The target is a DUF1398 domain-containing protein from Actinomycetota.

Target sequence: MSSAIENLQAAHERAAQLRPRAHGFPLVAEVLRQAGVNRYHHSIPSGTTLYLTDAGAVVMQADPVVSGMTDVAPWNRDALIAAIRTDQAGDTSYSQFTRSCWEAGVVNYDVDLSGRTCTYAGAGGEQYVESYPQVEVDQR

Starting antibody Fv, numbered sequentially along each chain: VH: DVQLVESGGGLVQPGGSLRLSCTVSGITSKKYFMTWVRQAPGKGLEYIGYIKNSGSTYYADSVKGRFTISKDTSKNTVYLQMNSLRAEDTAVYYCARLVIELGAIDLWGQGTLVTVSS VL: DIQMTQSPSTLSASVGDRVTITCQSSQNLENEPDVSWYQQKPGKAPKLLIYWGSRLQSGVPSRFSGSGSGTEFTLTISSLQPDDFATYYCAGMLYFQPLTFGQGTKLEIK

Computed backbone of the complex, before any changes:
Amino acid sequence: MSSAIENLQAAHERAAQLRPRAHGFPLVAEVLRQAGVNRYHHSIPSGTTLYLTDAGAVVMQADPVVSGMTDVAPWNRDALIAAIRTDQAGDTSYSQFTRSCWEAGVVNYDVDLSGRTCTYAGAGGEQYVESYPQVEVDQR
Amino acid sequence: DVQLVESGGGLVQPGGSLRLSCTVSGITSKKYFMTWVRQAPGKGLEYIGYIKNSGSTYYADSVKGRFTISKDTSKNTVYLQMNSLRAEDTAVYYCARLVIELGAIDLWGQGTLVTVSS
Amino acid sequence: DIQMTQSPSTLSASVGDRVTITCQSSQNLENEPDVSWYQQKPGKAPKLLIYWGSRLQSGVPSRFSGSGSGTEFTLTISSLQPDDFATYYCAGMLYFQPLTFGQGTKLEIK
């Protein structure tokens, strides 16, 4: 097991222990950044996440949410914005959020942890960029 | 047809306390946080904080530790408890609805005046 | 928290004029930001005009428009009507941190 995998596992465990009620994702992102994650990319239909870290690249493979041939929904920017806002408010689970994104035509998203952005992408080259705030994480 | 009605404003001495109420009437399918915003005489708008349906709260730094937002769901009422009041807390206090999907306040109450003076 | 810096603080104009009010954020806000615009008349509560930087709230006249991205956002009134003389506020929010208002722009009759 590489140090990159060990760092990522420890970061996820730490994030789960520290999760604040009001601002979950920015805290998780900062914990990942402190663990050396620079960027990650999530493919929604395949359930594949690629983490780019200082200690090497790691793939996390979850169960795919799509099997067989499936049409991609048309890009719906307003539905995507609504899904993002609802998730930011803490009113959805991760699976509800990703389902809403998929139904809005999102095929993947990319998180840049140094720039603090989330970029959502559609099949026709559409993009939506969302920023998240810097937060302080208790080192102890 | 949703309405927000504030009450509880008035004159209070420095160091005193006051509780404002906001009654929500009507039914909506919109998901929202209830919020408080104040406006000192001749000044701009200042966001105070919000309360989620879960009861979780968030406050601006200027009032943290002195003000508390709470709710009574059985009465459809949100409260602002203000303690250790100062002259600079003199303002009209608005109850407002922040609609989650809009990221904006789409409905405001009429406001209630709080005056902190000797 | 983000800071919203609004200009001008006072604007004098005549009925029929095109006016523009500017608001700048302390952080880069990407596409379709949580930037909203409000109108307030003396003795009244504010009224929402624009959300997501550019979307017109239901019931707001089409002479109002919002635009901008990144750090600069504008509210434009294409042809002033007598009812439009009021104070205008921008507001910004990032990830439901406290909503921050600009300082306000008083639009006065010339």

Nothing here is measured; all structures and outcomes are computed predictions.

## Trial 1

Is the VL Y95I variant likely to gain or lose affinity against the starting design, our first reference? It is predicted to lose affinity. VL Y95, in CDR-L3, lies against target F25, P26, Q88, Y132 and P133, whereas the variant cannot be placed reliably. Isoleucine probably cannot cover this ring-rich patch as tyrosine does, and the reference stays.

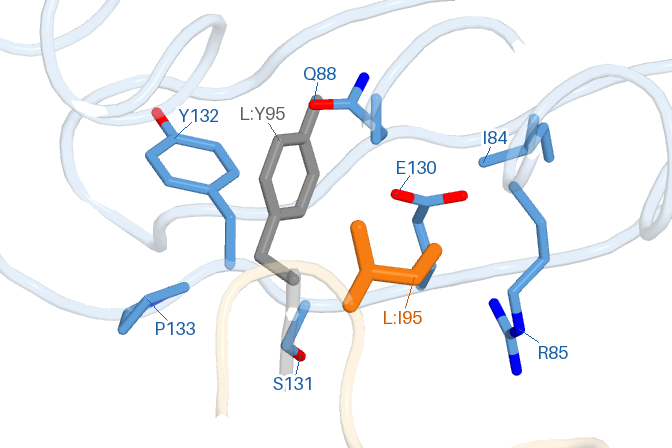
VL Y95I near target Q88, Y132 and P133, with the old side chain gray, the new one orange and target residues blue. Dashes in these pictures mark polar contacts in a single prediction; the discussion ignores those that don't recur across predictions.

## Trial 2

How does binding shift, if at all, with VL E30D+Y95H? Predicted binding shifts downward, so neither substitution is kept. VL E30, in CDR-L1, rests on target strand residues V129 and E130. The variant's pose is uncertain, and the cost could come from the shorter acid, the smaller and more polar ring at VL 95, or both.

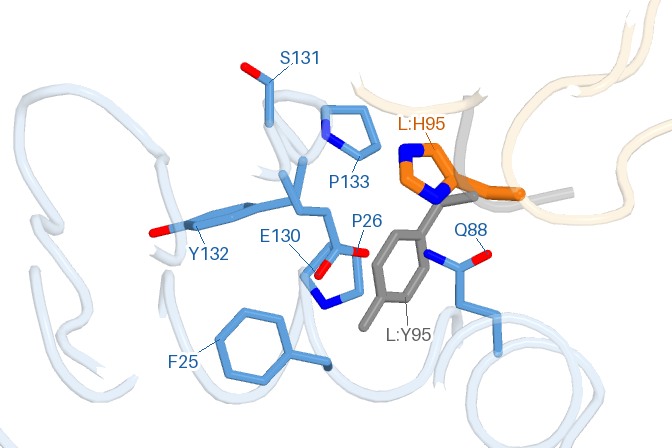
VL Y95H beside target F25, P26, Y132 and P133.

## Trial 3

Which direction does binding move with VL E32D+Q97F? It stays about flat in the prediction, and the reference is unchanged. In CDR-L1, VL D32 keeps glutamate's salt bridge to target R77 and its packing on I81, while its backbone hydrogen bond moves from target Y128 to R85. In CDR-L3, VL 97 trades target P133 for H23 and V135, and VH Y58 loses touch with target H23. These exchanges may cancel out.

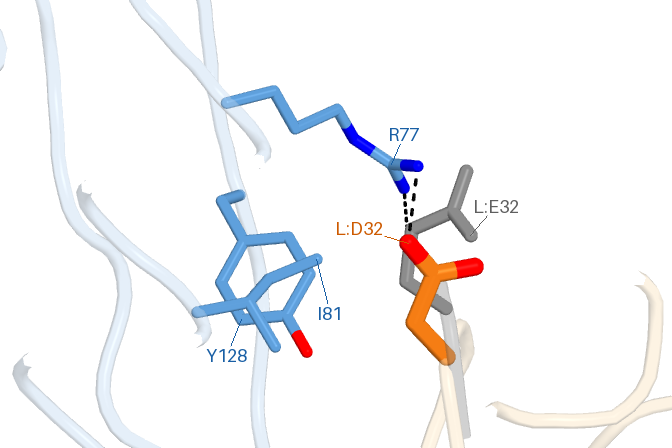
VL E32D with target R77, I81 and Y128.

## Trial 4

Does VL D34Y+L94I reduce how well the binder holds the target? Yes, the predicted hold is reduced, and the pair is dropped. In the reference, VL D34 of CDR-L1 forms a salt bridge with target R85, and VL L94 of CDR-L3 touches target S131, Y132 and P133. No dependable pose emerges for the variant. Losing the negative charge is a plausible cause, though isoleucine's different branching may contribute.

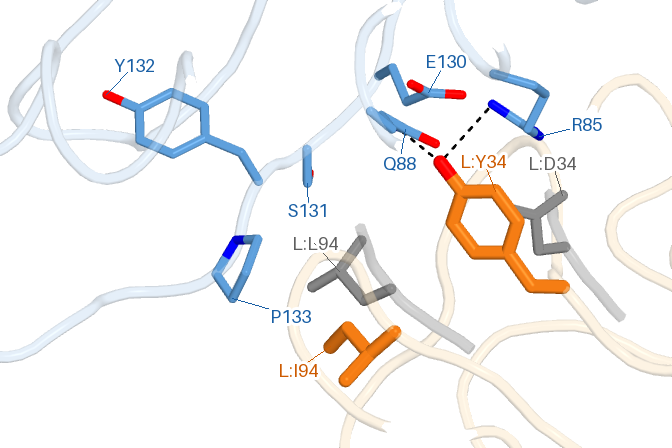
VL D34Y+L94I near target R85, S131, Y132 and P133.

## Trial 5

Is binding preserved in the VL Y95N variant? No, predicted binding is reduced, so the tyrosine stays. The new contacts cannot be assigned with confidence. Polar asparagine falls short, as hydrophobic isoleucine does, suggesting that the patch around target P26 and Y132 favors a broad aromatic face.

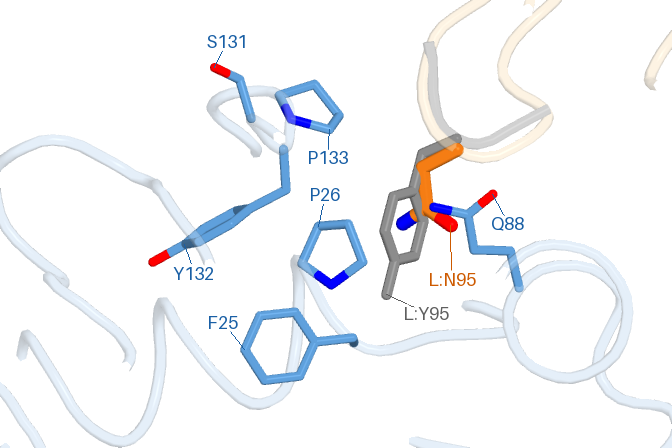
VL Y95N among target F25, P26, Q88 and Y132.

## Trial 6

If VL Y95V+F96L were built, would it beat the reference? Probably not; it is predicted to fall short and is set aside. VL F96 extends the tyrosine's contact surface onto target helix residues R85, Q88 and A89. With both rings replaced, the binder has no convincing placement. Lost packing is a likely reason, but the separate cost of VL F96L is unknown.

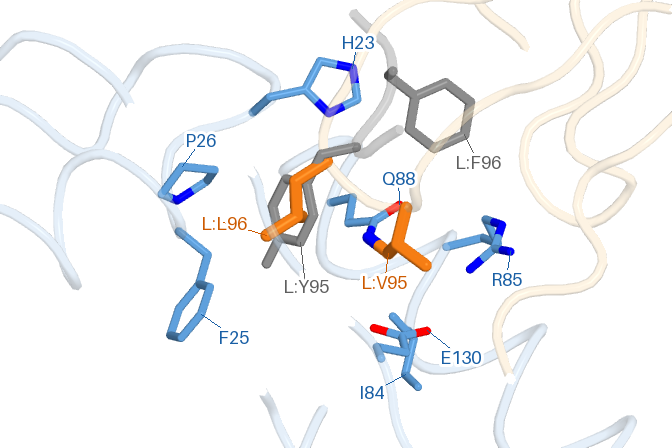
VL Y95V+F96L with target F25, P26, R85 and Q88.

## Trial 7

Is VL D34E likely to gain or lose affinity? A loss is expected, so aspartate remains. Glutamate keeps the charge that pairs with target R85, yet the variant gives no trustworthy pose. Its extra methylene may misplace the carboxylate, which would mean that charge alone is insufficient here.

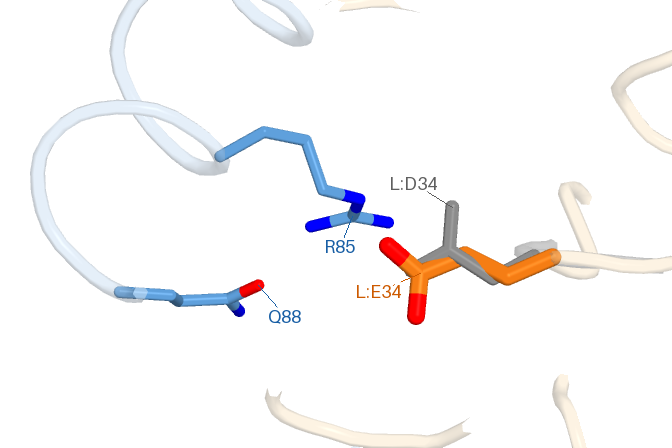
VL D34E beside target R85 and Q88.

## Trial 8

Which way does binding move with VH K31N + VL N31Q? Upward, by prediction, and this becomes the reference. VH 31, in CDR-H1, makes no lasting target contact before or after. VL Q31, in CDR-L1, keeps asparagine's packing on target Y128 and its backbone hydrogen bonds to Y128 and V129. It adds a side-chain hydrogen bond to the target's V129 backbone, while VL E30 picks up target T117. Glutamine's longer reach may explain the gain, although neither substitution is tested alone.

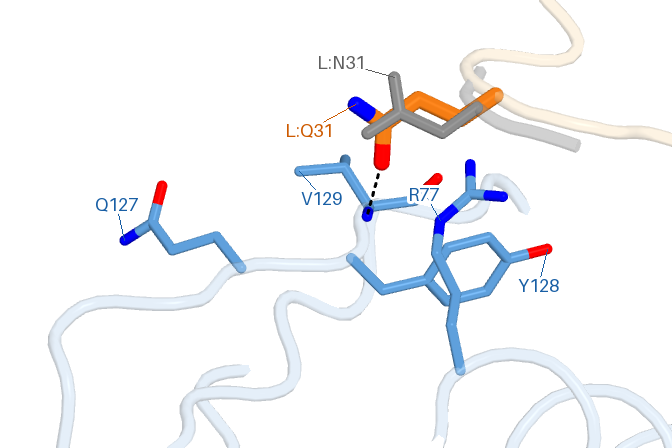
VL N31Q near target R77, Y128 and V129.

## Trial 9

Does VL Q31F loosen the binder's hold? Yes, the predicted hold is greatly reduced, and glutamine is retained. The variant's position on the target is unresolved. Phenylalanine cannot make glutamine's side-chain hydrogen bond to target V129, and its bulk may also disrupt the backbone pairing along that strand.

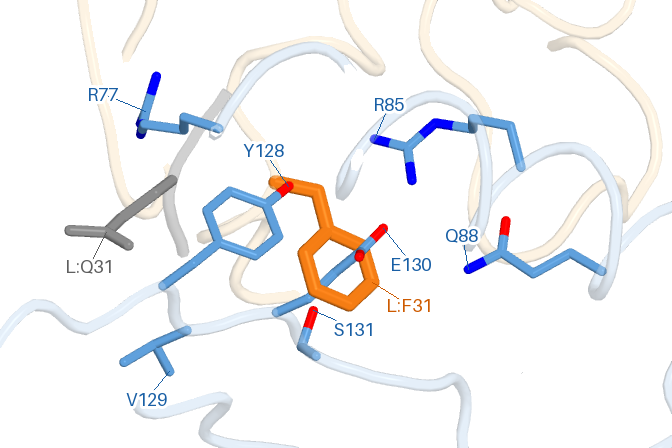
VL Q31F laid onto the reference's pose, near target Y128, V129 and E130.

## Trial 10

Does binding survive VL Q27M+D34W intact? No, it falls sharply in the prediction, and both substitutions are discarded. VL Q27, in CDR-L1, only grazes target R116 and Y132 through Q134, and the variant has no reliable pose. Tryptophan removes the charge facing target R85 and adds bulk. Given the earlier VL 34 results, it is the likelier cause, though the pair cannot prove it.

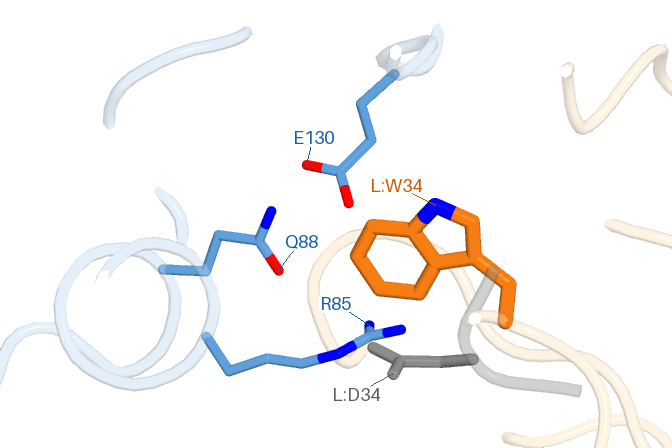
VL D34W with target R85, Q88 and E130.

## Trial 11

Would VH S56W + VL Y95H outdo the reference? Probably not; it is predicted to fall far short, so the reference stands. VH S56, in CDR-H2, just brushes target R21, and neither new residue can be located with confidence. Histidine may again fit the tyrosine's patch poorly, while tryptophan could add crowding.

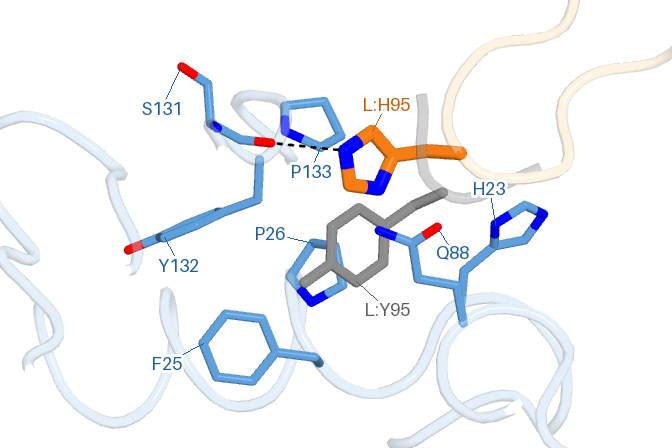
VL Y95H near target H23, P26, Y132 and P133.

## Trial 12

Should we expect VL P33V to beat the reference at binding? Most likely, yes; the prediction improves, and valine is carried forward. Proline at this CDR-L1 position hardly reaches target R85, whereas valine's backbone hydrogen-bonds to it. Removing proline's ring may let the loop settle differently.

VL Q31 also gains a hydrogen bond to target R77. The gain comes despite apparent costs: VL E32 loses its salt bridge and packing with target R77, and VL D34 loses packing on target R85 and nears the like charge of E130.

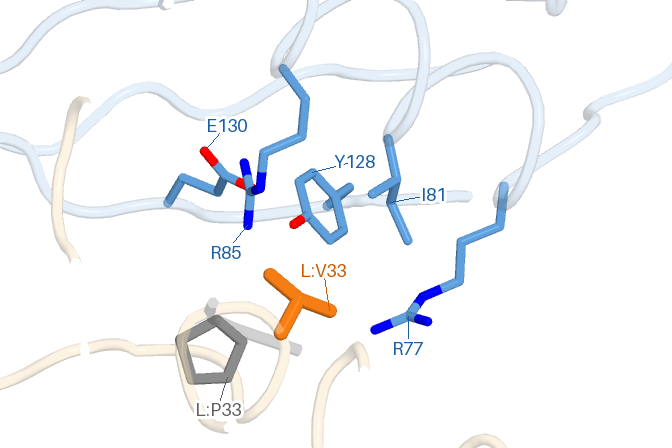
VL P33V beside target R77, I81 and R85.

## Trial 13

Does VL E30W stand to gain or lose affinity? Likely neither; predicted affinity holds, and the reference stays. Tryptophan keeps glutamate's contacts with target T117, V129 and S131 but loses E130. Tolerance of so different a side chain suggests that the acid is dispensable.

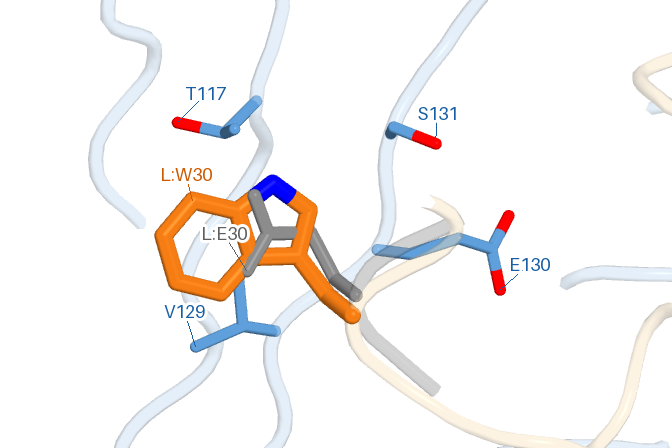
VL E30W with target T117, V129, E130 and S131.

## Trial 14

How does binding shift with VL L29G+E30I? Predicted binding shifts strongly upward, making this the reference. VL L29 only skims target S131, and VL E30 lies on target T117 and V129 through S131; neither replacement keeps a steady target contact.

Their neighbor VL Q31 now packs against target E130 and S131 and hydrogen-bonds to the S131 backbone, giving up its bond to target R77 and its packing on Y128. VL N28 loses its backbone bond to target S131. Glycine's flexibility may let CDR-L1 reseat, but the substitutions are not separated, and the contacts alone do not explain so large a gain.

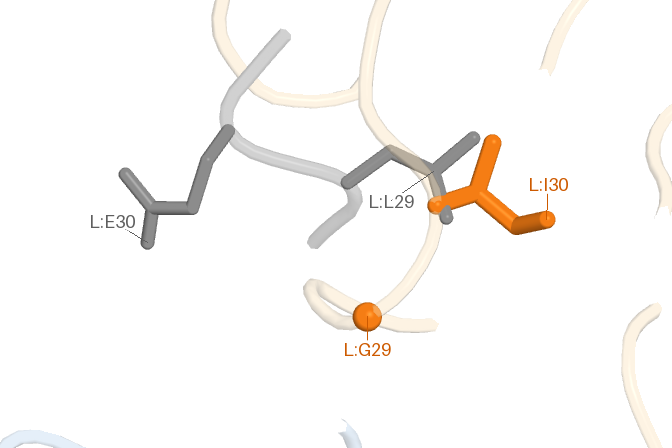
VL L29G+E30I, with the old binder laid onto the new pose and no target residue close enough to draw.

## What this target wants from a binder

The best design carries VH K31N and VL L29G+E30I+N31Q+P33V. It is predicted to bind far better than the start, with a confidently modelled interface.

Final sequence: VH: DVQLVESGGGLVQPGGSLRLSCTVSGITSKNYFMTWVRQAPGKGLEYIGYIKNSGSTYYADSVKGRFTISKDTSKNTVYLQMNSLRAEDTAVYYCARLVIELGAIDLWGQGTLVTVSS VL: DIQMTQSPSTLSASVGDRVTITCQSSQNGIQEVDVSWYQQKPGKAPKLLIYWGSRLQSGVPSRFSGSGSGTEFTLTISSLQPDDFATYYCAGMLYFQPLTFGQGTKLEIK

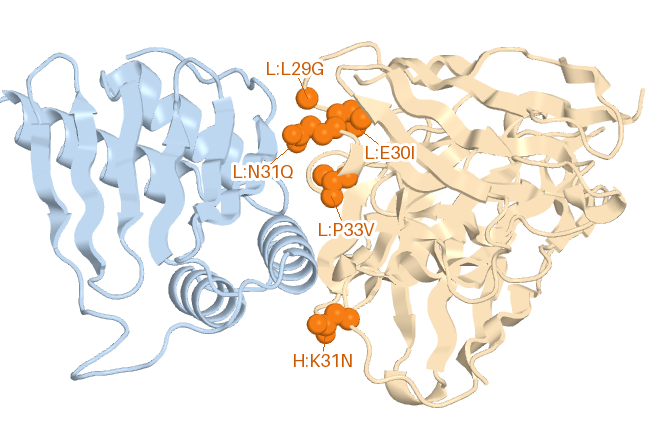
The final complex, with the target pale blue, the binder pale orange and side chains that differ from the start as orange spheres.

The predictions favor an interface carried mostly by VL. Keep tyrosine at VL 95, against target H23, P26, Q88, Y132 and P133, and the short acid VL D34 opposite target R85. In CDR-L1, they favor glutamine at VL 31 to hydrogen-bond with the target's strand backbone, valine at VL 33 against target I81 and R85, and glycine with isoleucine at VL 29 and 30.

Other modelled contacts persist without being tested individually. VL F96 and W52 lay aromatic rings on the target helix spanning D78 to A89, which VH F33, I100 and E101 also touch. In the final model, VL R55 forms a salt bridge with target D78, as VH K52 does with target D91.

The predictions argue against smaller side chains at VL 95, longer or bulkier ones at VL 34, and phenylalanine at VL 31.